# Side-chain substitutions in a nanobody directed at a bacterial DUF5615 protein

The site considered here, on a bacterial DUF5615 domain-containing protein, mixes hydrophobic side chains with polar and charged ones across helices, strands and loops. A binder must cover the nonpolar surface while compensating any polar groups that it removes from water. All binding outcomes below are predicted from complexes that are themselves modelled, and nothing is measured.

Target sequence: MKIRFQADVDLNHIIVKATLRRESLIDFQSAQTANLDSLSDLEVLAVAARLGRVLVSHDRKTMPLNFSEFITQTRSSGVIIIPQNISIRAAVEDIVLIWEASEAEEWINRIHILPL

Starting nanobody (VHH) sequence: QLQLVETGGGLVKPGGSLRLSCVVSGFTIRDYNMAWVRQAPGKELEWVSTIINRIRFTYYEDSVRGRFTISTDNAKNTLYLQMSSLKPEDTAVYYCARTDIDSINNIEIFGPWGQGTQVTVSS

Co-folded model of the target and the binder:
């Protein structure tokens, strides 16, 4: 199945817009649409898992730790961490490559930090 | 009971390399998250790197990314920090620590700690 993405609250919205401009077939949901504002990392992970979406976040510190605990009890559709210090172009290129080159099933309980 | 012992520090010139080791007894590092934290003279503790063993995930403070590598040897119950391209600003006491997440407050918490090992980068 094709990957569907969920933006975390902290994700630069330009990454979402540029990804969709580069490949309009990508399903990339905004944090606002999912009502993620004010949710804890565990709650955000739960929403993304319920929706079957790969969570995309800038939170390289606490999100990976919370993910590690989350998957002991609940199946996750996966997490992608985008460091703040990589360019928007590099982030978008890697997201599109992931969408083109992998399947949603490969991301179950998996976390990755960009760049690839 | 619980003991973390750091070794491998020393004096090195800029551009040099060191490998720090942290031998752990009293718990199995494979079952926990481990970190390196450093303190430069007159400064606050600064997180350096964390390894999350359950998911085989590593991450780094921005100033060390690409230069430092955190790893474990589970058979020896030992945590490592491979440091390369060392700079004078890397001068600090380096501490090995077990780490965990306080998911309620969304903060990484540290402890127990080792005693630290001094790294000095100077010409």

Numbering is sequential along each chain and follows no antibody scheme. Each mutant is compared with its parent, the best design up to that point.

## 1. F57Q

F57, in the binder's CDR2, rests against target P64, I111 and I113. With glutamine in its place, predicted binding is much weaker, and no reliable complex emerges. A flexible amide is probably a poor replacement for an aromatic ring on this nonpolar patch.

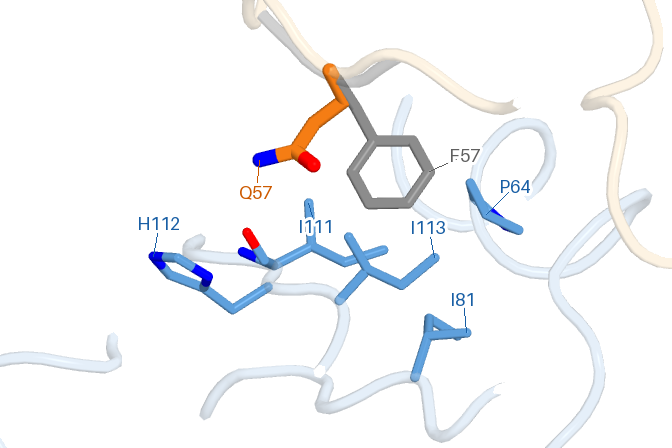
F57Q is laid onto the parent's pose, with the old side chain gray, the new one orange and target residues, including P64, I111 and I113, blue. The close-ups each come from a single predicted structure, whose polar contacts are dashed; only those that persist from model to model count as bonds in the text.

## 2. N106W

Tryptophan replaces CDR3 residue N106, which hydrogen-bonds to target D41, T62 and N66. The modelled interface deteriorates sharply, leaving the binder's placement uncertain. The indole is likely too bulky here and cannot reproduce the amide's bonding pattern.

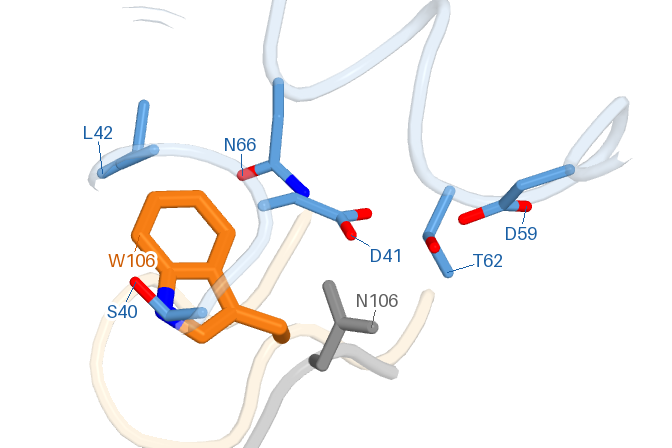
N106W is overlaid on the parent's pose near target D41, T62 and N66.

## 3. N106Q

Glutamine lengthens the same binder side chain by a methylene, retaining the amide that meets target D41, T62 and N66. The modelled interaction gets far weaker, with no dependable pose. Together with N106W, this suggests that the polar network requires a particular reach.

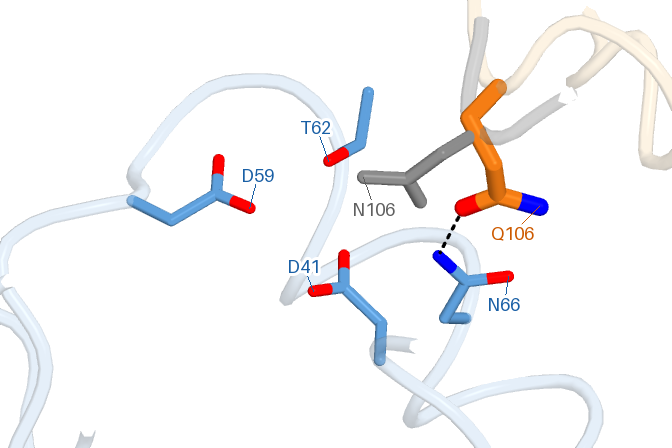
N106Q is shown with target D41, T62 and N66.

## 4. I55V

I55 in CDR2, which touches target F67, S68 and I111, is shortened to valine. Predicted binding is stronger, and this mutant becomes the parent. V55 contacts target F67, I71 and I111, while binder F57 gains contact with target H112. The smaller branched side chain may let the loop settle more comfortably.

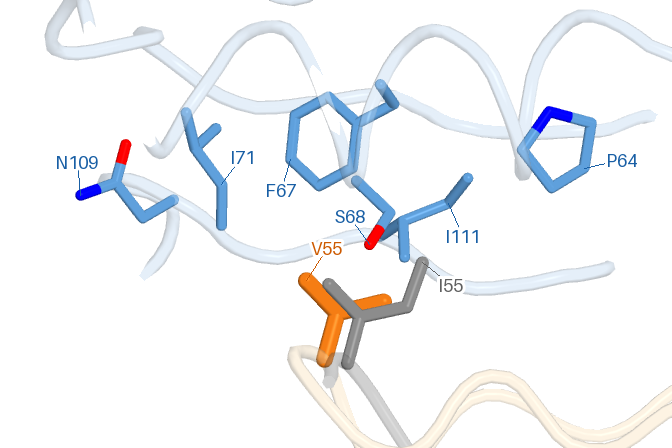
I55V is shown among target F67, S68, I71 and I111.

## 5. V55T

Threonine exchanges a methyl for a hydroxyl on binder V55, which lies against target F67, I71 and I111. The modelled interface deteriorates greatly, and the mutant cannot be placed reliably. Since the shape hardly changes, the likely cause is the cost of burying a hydroxyl among nonpolar groups.

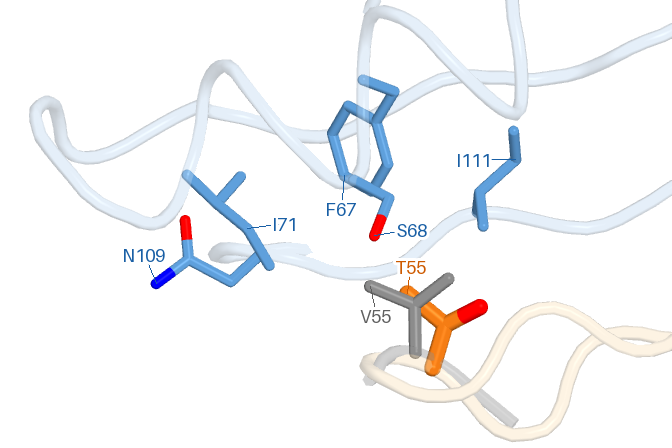
V55T is superposed on the parent's pose beside target F67, I71 and I111.

## 6. S103T

S103 in CDR3 touches target L42 and hydrogen-bonds to N66. When it becomes threonine, predicted binding is weaker. T103 keeps the L42 contact but loses the hydrogen bond, although binder Y59 gains packing against target K61. The added methyl may turn the hydroxyl away from its partner.

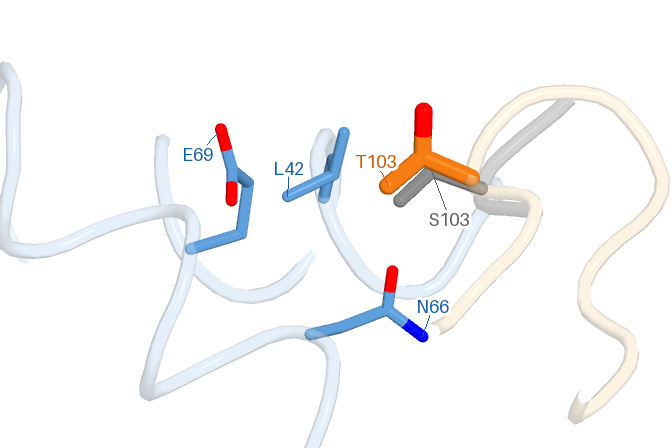
S103T appears with target L42, N66 and E69.

## 7. Y59D

Aspartate replaces CDR2 residue Y59, which hydrogen-bonds to the backbone of target K61. The modelled interface improves, and Y59D joins I55V in the parent. D59 forms a salt bridge with target R60, while binder F57 loses contact with target H112. The new charge pair plausibly outweighs what is given up.

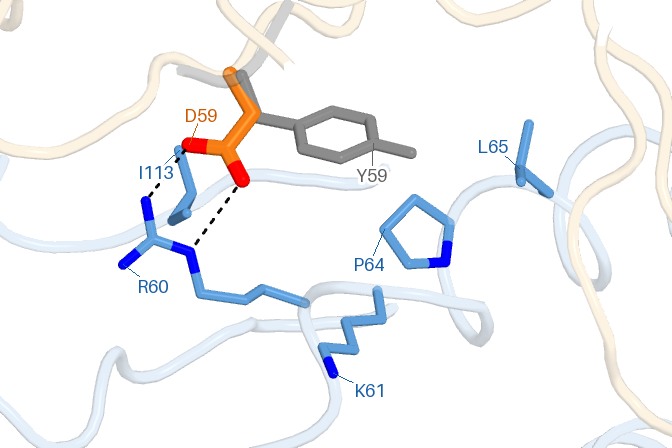
Y59D is shown near target R60, K61 and P64.

## 8. V55I

Binder V55, now in contact with target F67, S68, I71 and I111, is returned to isoleucine. The modelled interaction gets weaker. I55 retains these neighbours and adds target P64, so lost contacts do not explain the result. Crowding is possible, and the preference for valine holds with either residue tried at binder position 59.

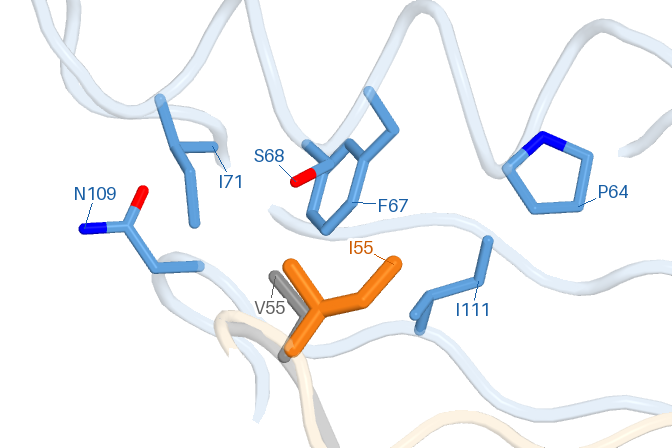
V55I appears among target P64, F67, S68, I71 and I111.

## 9. I52M

I52 in CDR2 sits against target P64 and L65. Methionine here makes predicted binding much weaker and yields no trustworthy pose. Hydrophobicity alone seems insufficient, perhaps because a longer, flexible chain lacks the compact shape of isoleucine.

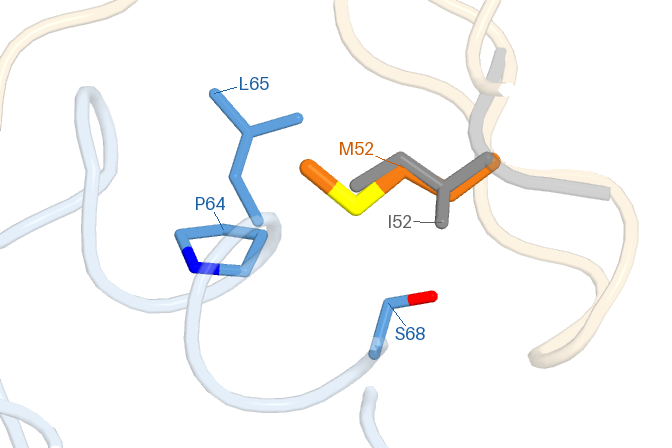
I52M is laid onto the parent's pose by target P64, L65 and S68.

## 10. I52F

Phenylalanine puts an aromatic ring where binder I52 meets target P64 and L65. The modelled interface deteriorates severely, and the bound arrangement is uncertain. The broad, rigid ring probably fits poorly against this stretch of helix.

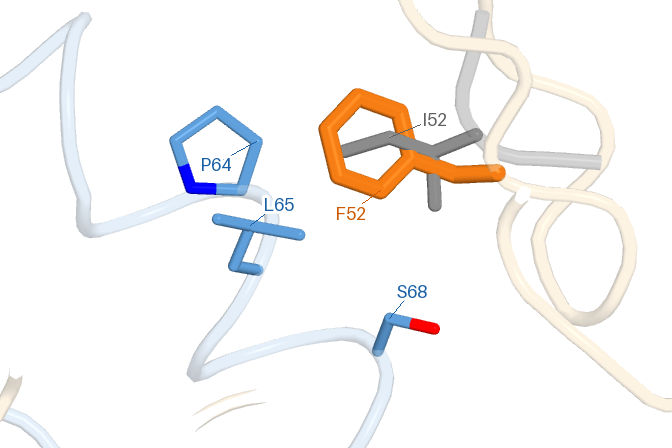
I52F is shown with target P64, L65 and S68.

## 11. I101P

CDR3 residue I101, which contacts target T62 and L65, becomes proline. Predicted binding is far weaker. P101 only grazes L65, binder N33 loses its contact with that residue, and binder S103 parts from target L42 and N66. Binder I104 now reaches L65, suggesting that proline's constrained backbone rearranges the loop.

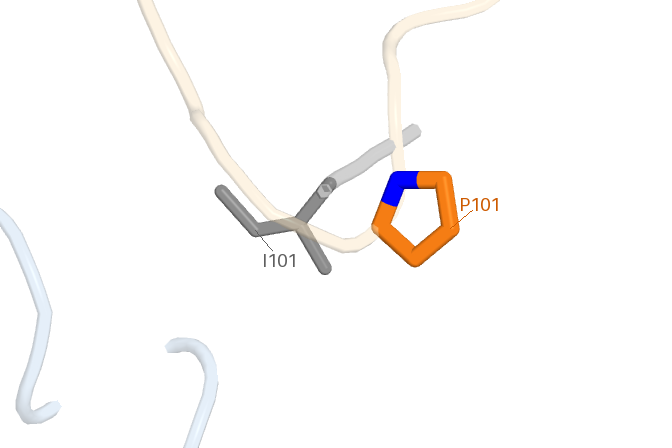
I101P is shown with the parent laid onto the mutant's pose, and no target residue is near enough to draw.

## 12. I101R

Arginine introduces a long, charged side chain where binder I101 covers target T62 and L65. The modelled interaction gets much weaker. R101 touches L65 and hydrogen-bonds to target N66, but binder S103 loses its contacts with L42 and N66, and binder R54 loses its salt bridge to target E69. Accommodating arginine appears to disturb more than its hydrogen bond repays.

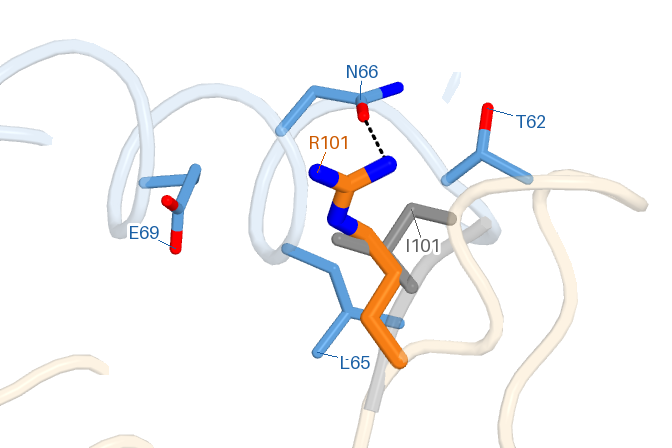
I101R appears with target T62, L65, N66 and E69.

## 13. I52L

Leucine moves the branch point of binder I52, the neighbour of target P64 and L65, without changing its size. Predicted binding is weaker. L52 touches the same residues, so the contacts offer no explanation, though branching next to the backbone may give isoleucine a closer fit.

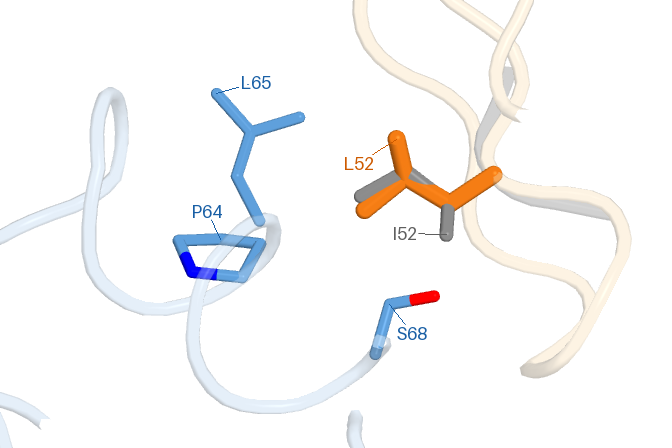
I52L is shown beside target P64, L65 and S68.

## 14. I52W

Tryptophan takes the place of binder I52 against target P64 and L65. A large deterioration of the modelled interface follows, without a credible bound pose. As with phenylalanine, excess bulk is the probable cause.

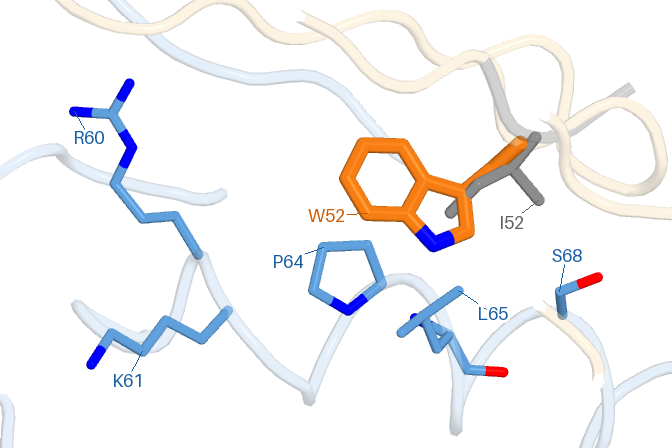
I52W is overlaid on the parent's pose near target K61, P64, L65 and S68.

## 15. R54W

R54 in CDR2 hydrogen-bonds to the side chain and backbone of target S68, forms a salt bridge with E69 and lies along I71 and T72. With tryptophan here, the modelled interaction gets far weaker, and no pose is well supported. The indole offers nonpolar surface but presumably cannot replace arginine's charge and hydrogen bonding.

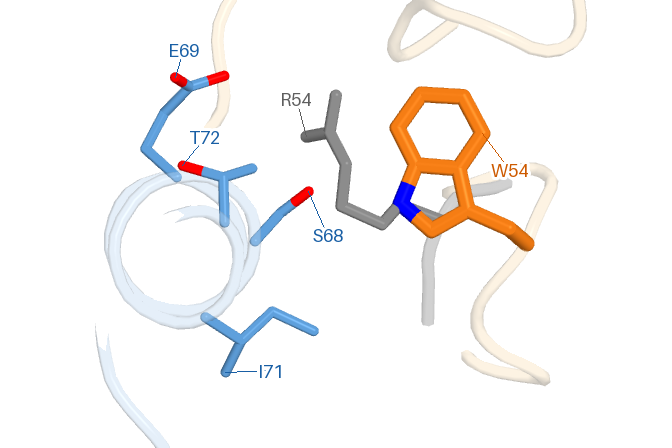
R54W is superposed on the parent's pose with target S68, E69, I71 and T72.

## 16. I52N

Asparagine brings a polar amide to the place where binder I52 touches target P64 and L65. Predicted binding is much weaker, and the complex is poorly defined. Bulk is an unlikely cause in this case, which suggests that the position needs nonpolar character as well as a suitable shape.

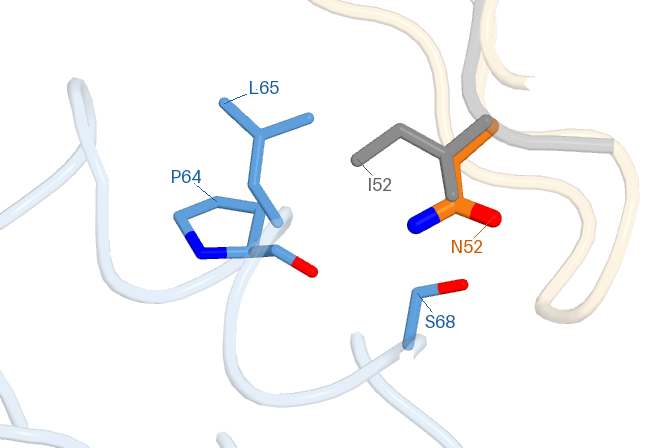
I52N is laid onto the parent's pose beside target P64, L65 and S68.

## 17. R54H

Histidine replaces binder R54, the partner of target S68, E69, I71 and T72. The modelled interface deteriorates sharply, with no reliable placement of the binder. Shorter and mostly uncharged at neutral pH, histidine probably cannot sustain the interactions with S68 and E69.

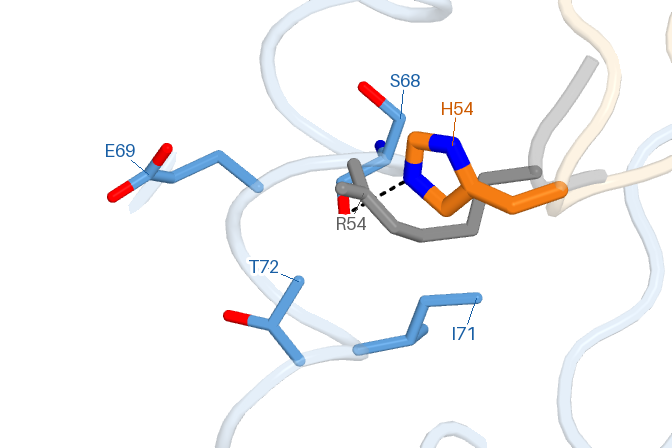
R54H appears with target S68, E69, I71 and T72.

## 18. R56D

Aspartate reverses the charge of CDR2 residue R56, which has no persistent contact with the target. The modelled interaction gets stronger, and the substitution is carried into the parent. D56 has no persistent contact either, so direct interactions do not account for the gain. Longer-range electrostatics or an effect on loop conformation may contribute.

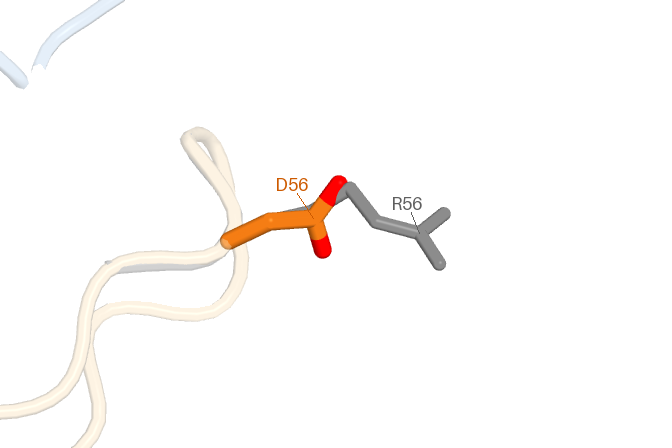
R56D is shown with no target residue close enough to be drawn.

## 19. V55W

Binder V55, lying against target F67, S68, I71 and I111, is enlarged to tryptophan. Predicted binding is far weaker, and no convincing complex results. A position that prefers valine to isoleucine probably has no room for an indole.

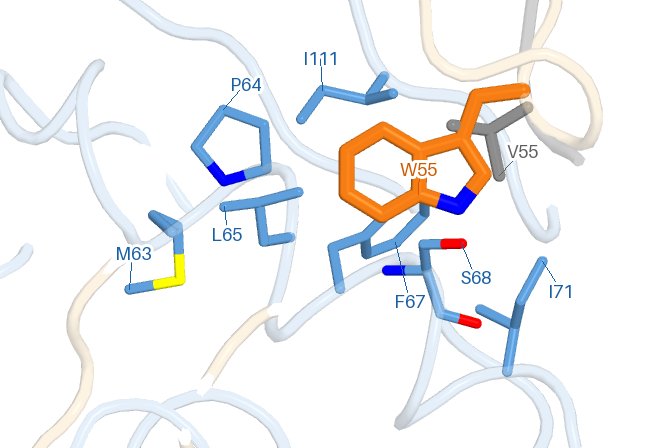
V55W is overlaid on the parent's pose among target F67, S68, I71 and I111.

## The resulting design and the preferences of the site

The best design overall is I55V/R56D/Y59D, with all its substitutions in CDR2. Its predicted binding is much stronger than that of the starting nanobody, and its interface is modelled with confidence.

Final sequence: QLQLVETGGGLVKPGGSLRLSCVVSGFTIRDYNMAWVRQAPGKELEWVSTIINRVDFTDYEDSVRGRFTISTDNAKNTLYLQMSSLKPEDTAVYYCARTDIDSINNIEIFGPWGQGTQVTVSS

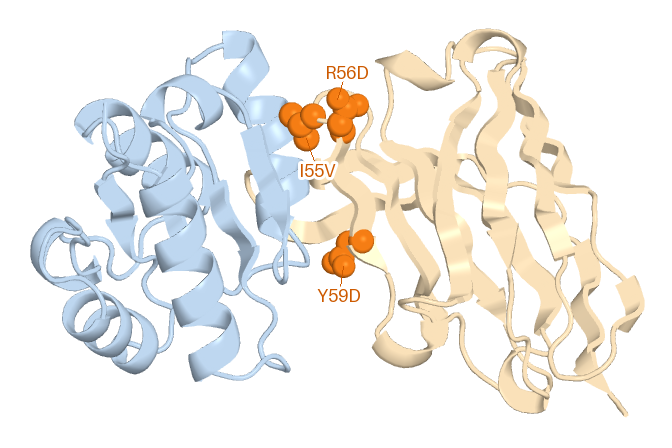
The whole final complex shows the target in pale blue and the binder in pale orange, with the side chains of I55V/R56D/Y59D as orange spheres.

The predictions favor a closely fitted hydrophobic centre built from CDR2. Binder position 52 does best with isoleucine against target P64 and L65: leucine is worse, and methionine, asparagine and the aromatic residues tried are far worse. Position 55 prefers a small, nonpolar valine against target F67, I71 and I111, while position 57 strongly prefers phenylalanine to glutamine over P64, I111 and I113. From CDR3, I101 covers target T62, L65 and N66, and both proline and arginine there disrupt contacts elsewhere.

Around this centre, the models favor polar side chains of particular length and charge. These are binder R54 for target S68 and E69, N106 for target T62 and N66, S103 for target N66, and D59 for target R60. Binder framework residues Y60 and D62 also engage R60, although no mutant tests their contribution. Aspartate is preferred to arginine at binder position 56, for reasons that remain unclear.

The predictions therefore argue against adding bulk at binder positions 52, 55, 103 and 106, putting polar groups into the hydrophobic centre, or removing the arginine at 54. Even conservative substitutions call for care, since a single added methylene or a hydroxyl in place of a methyl can make predicted binding much weaker.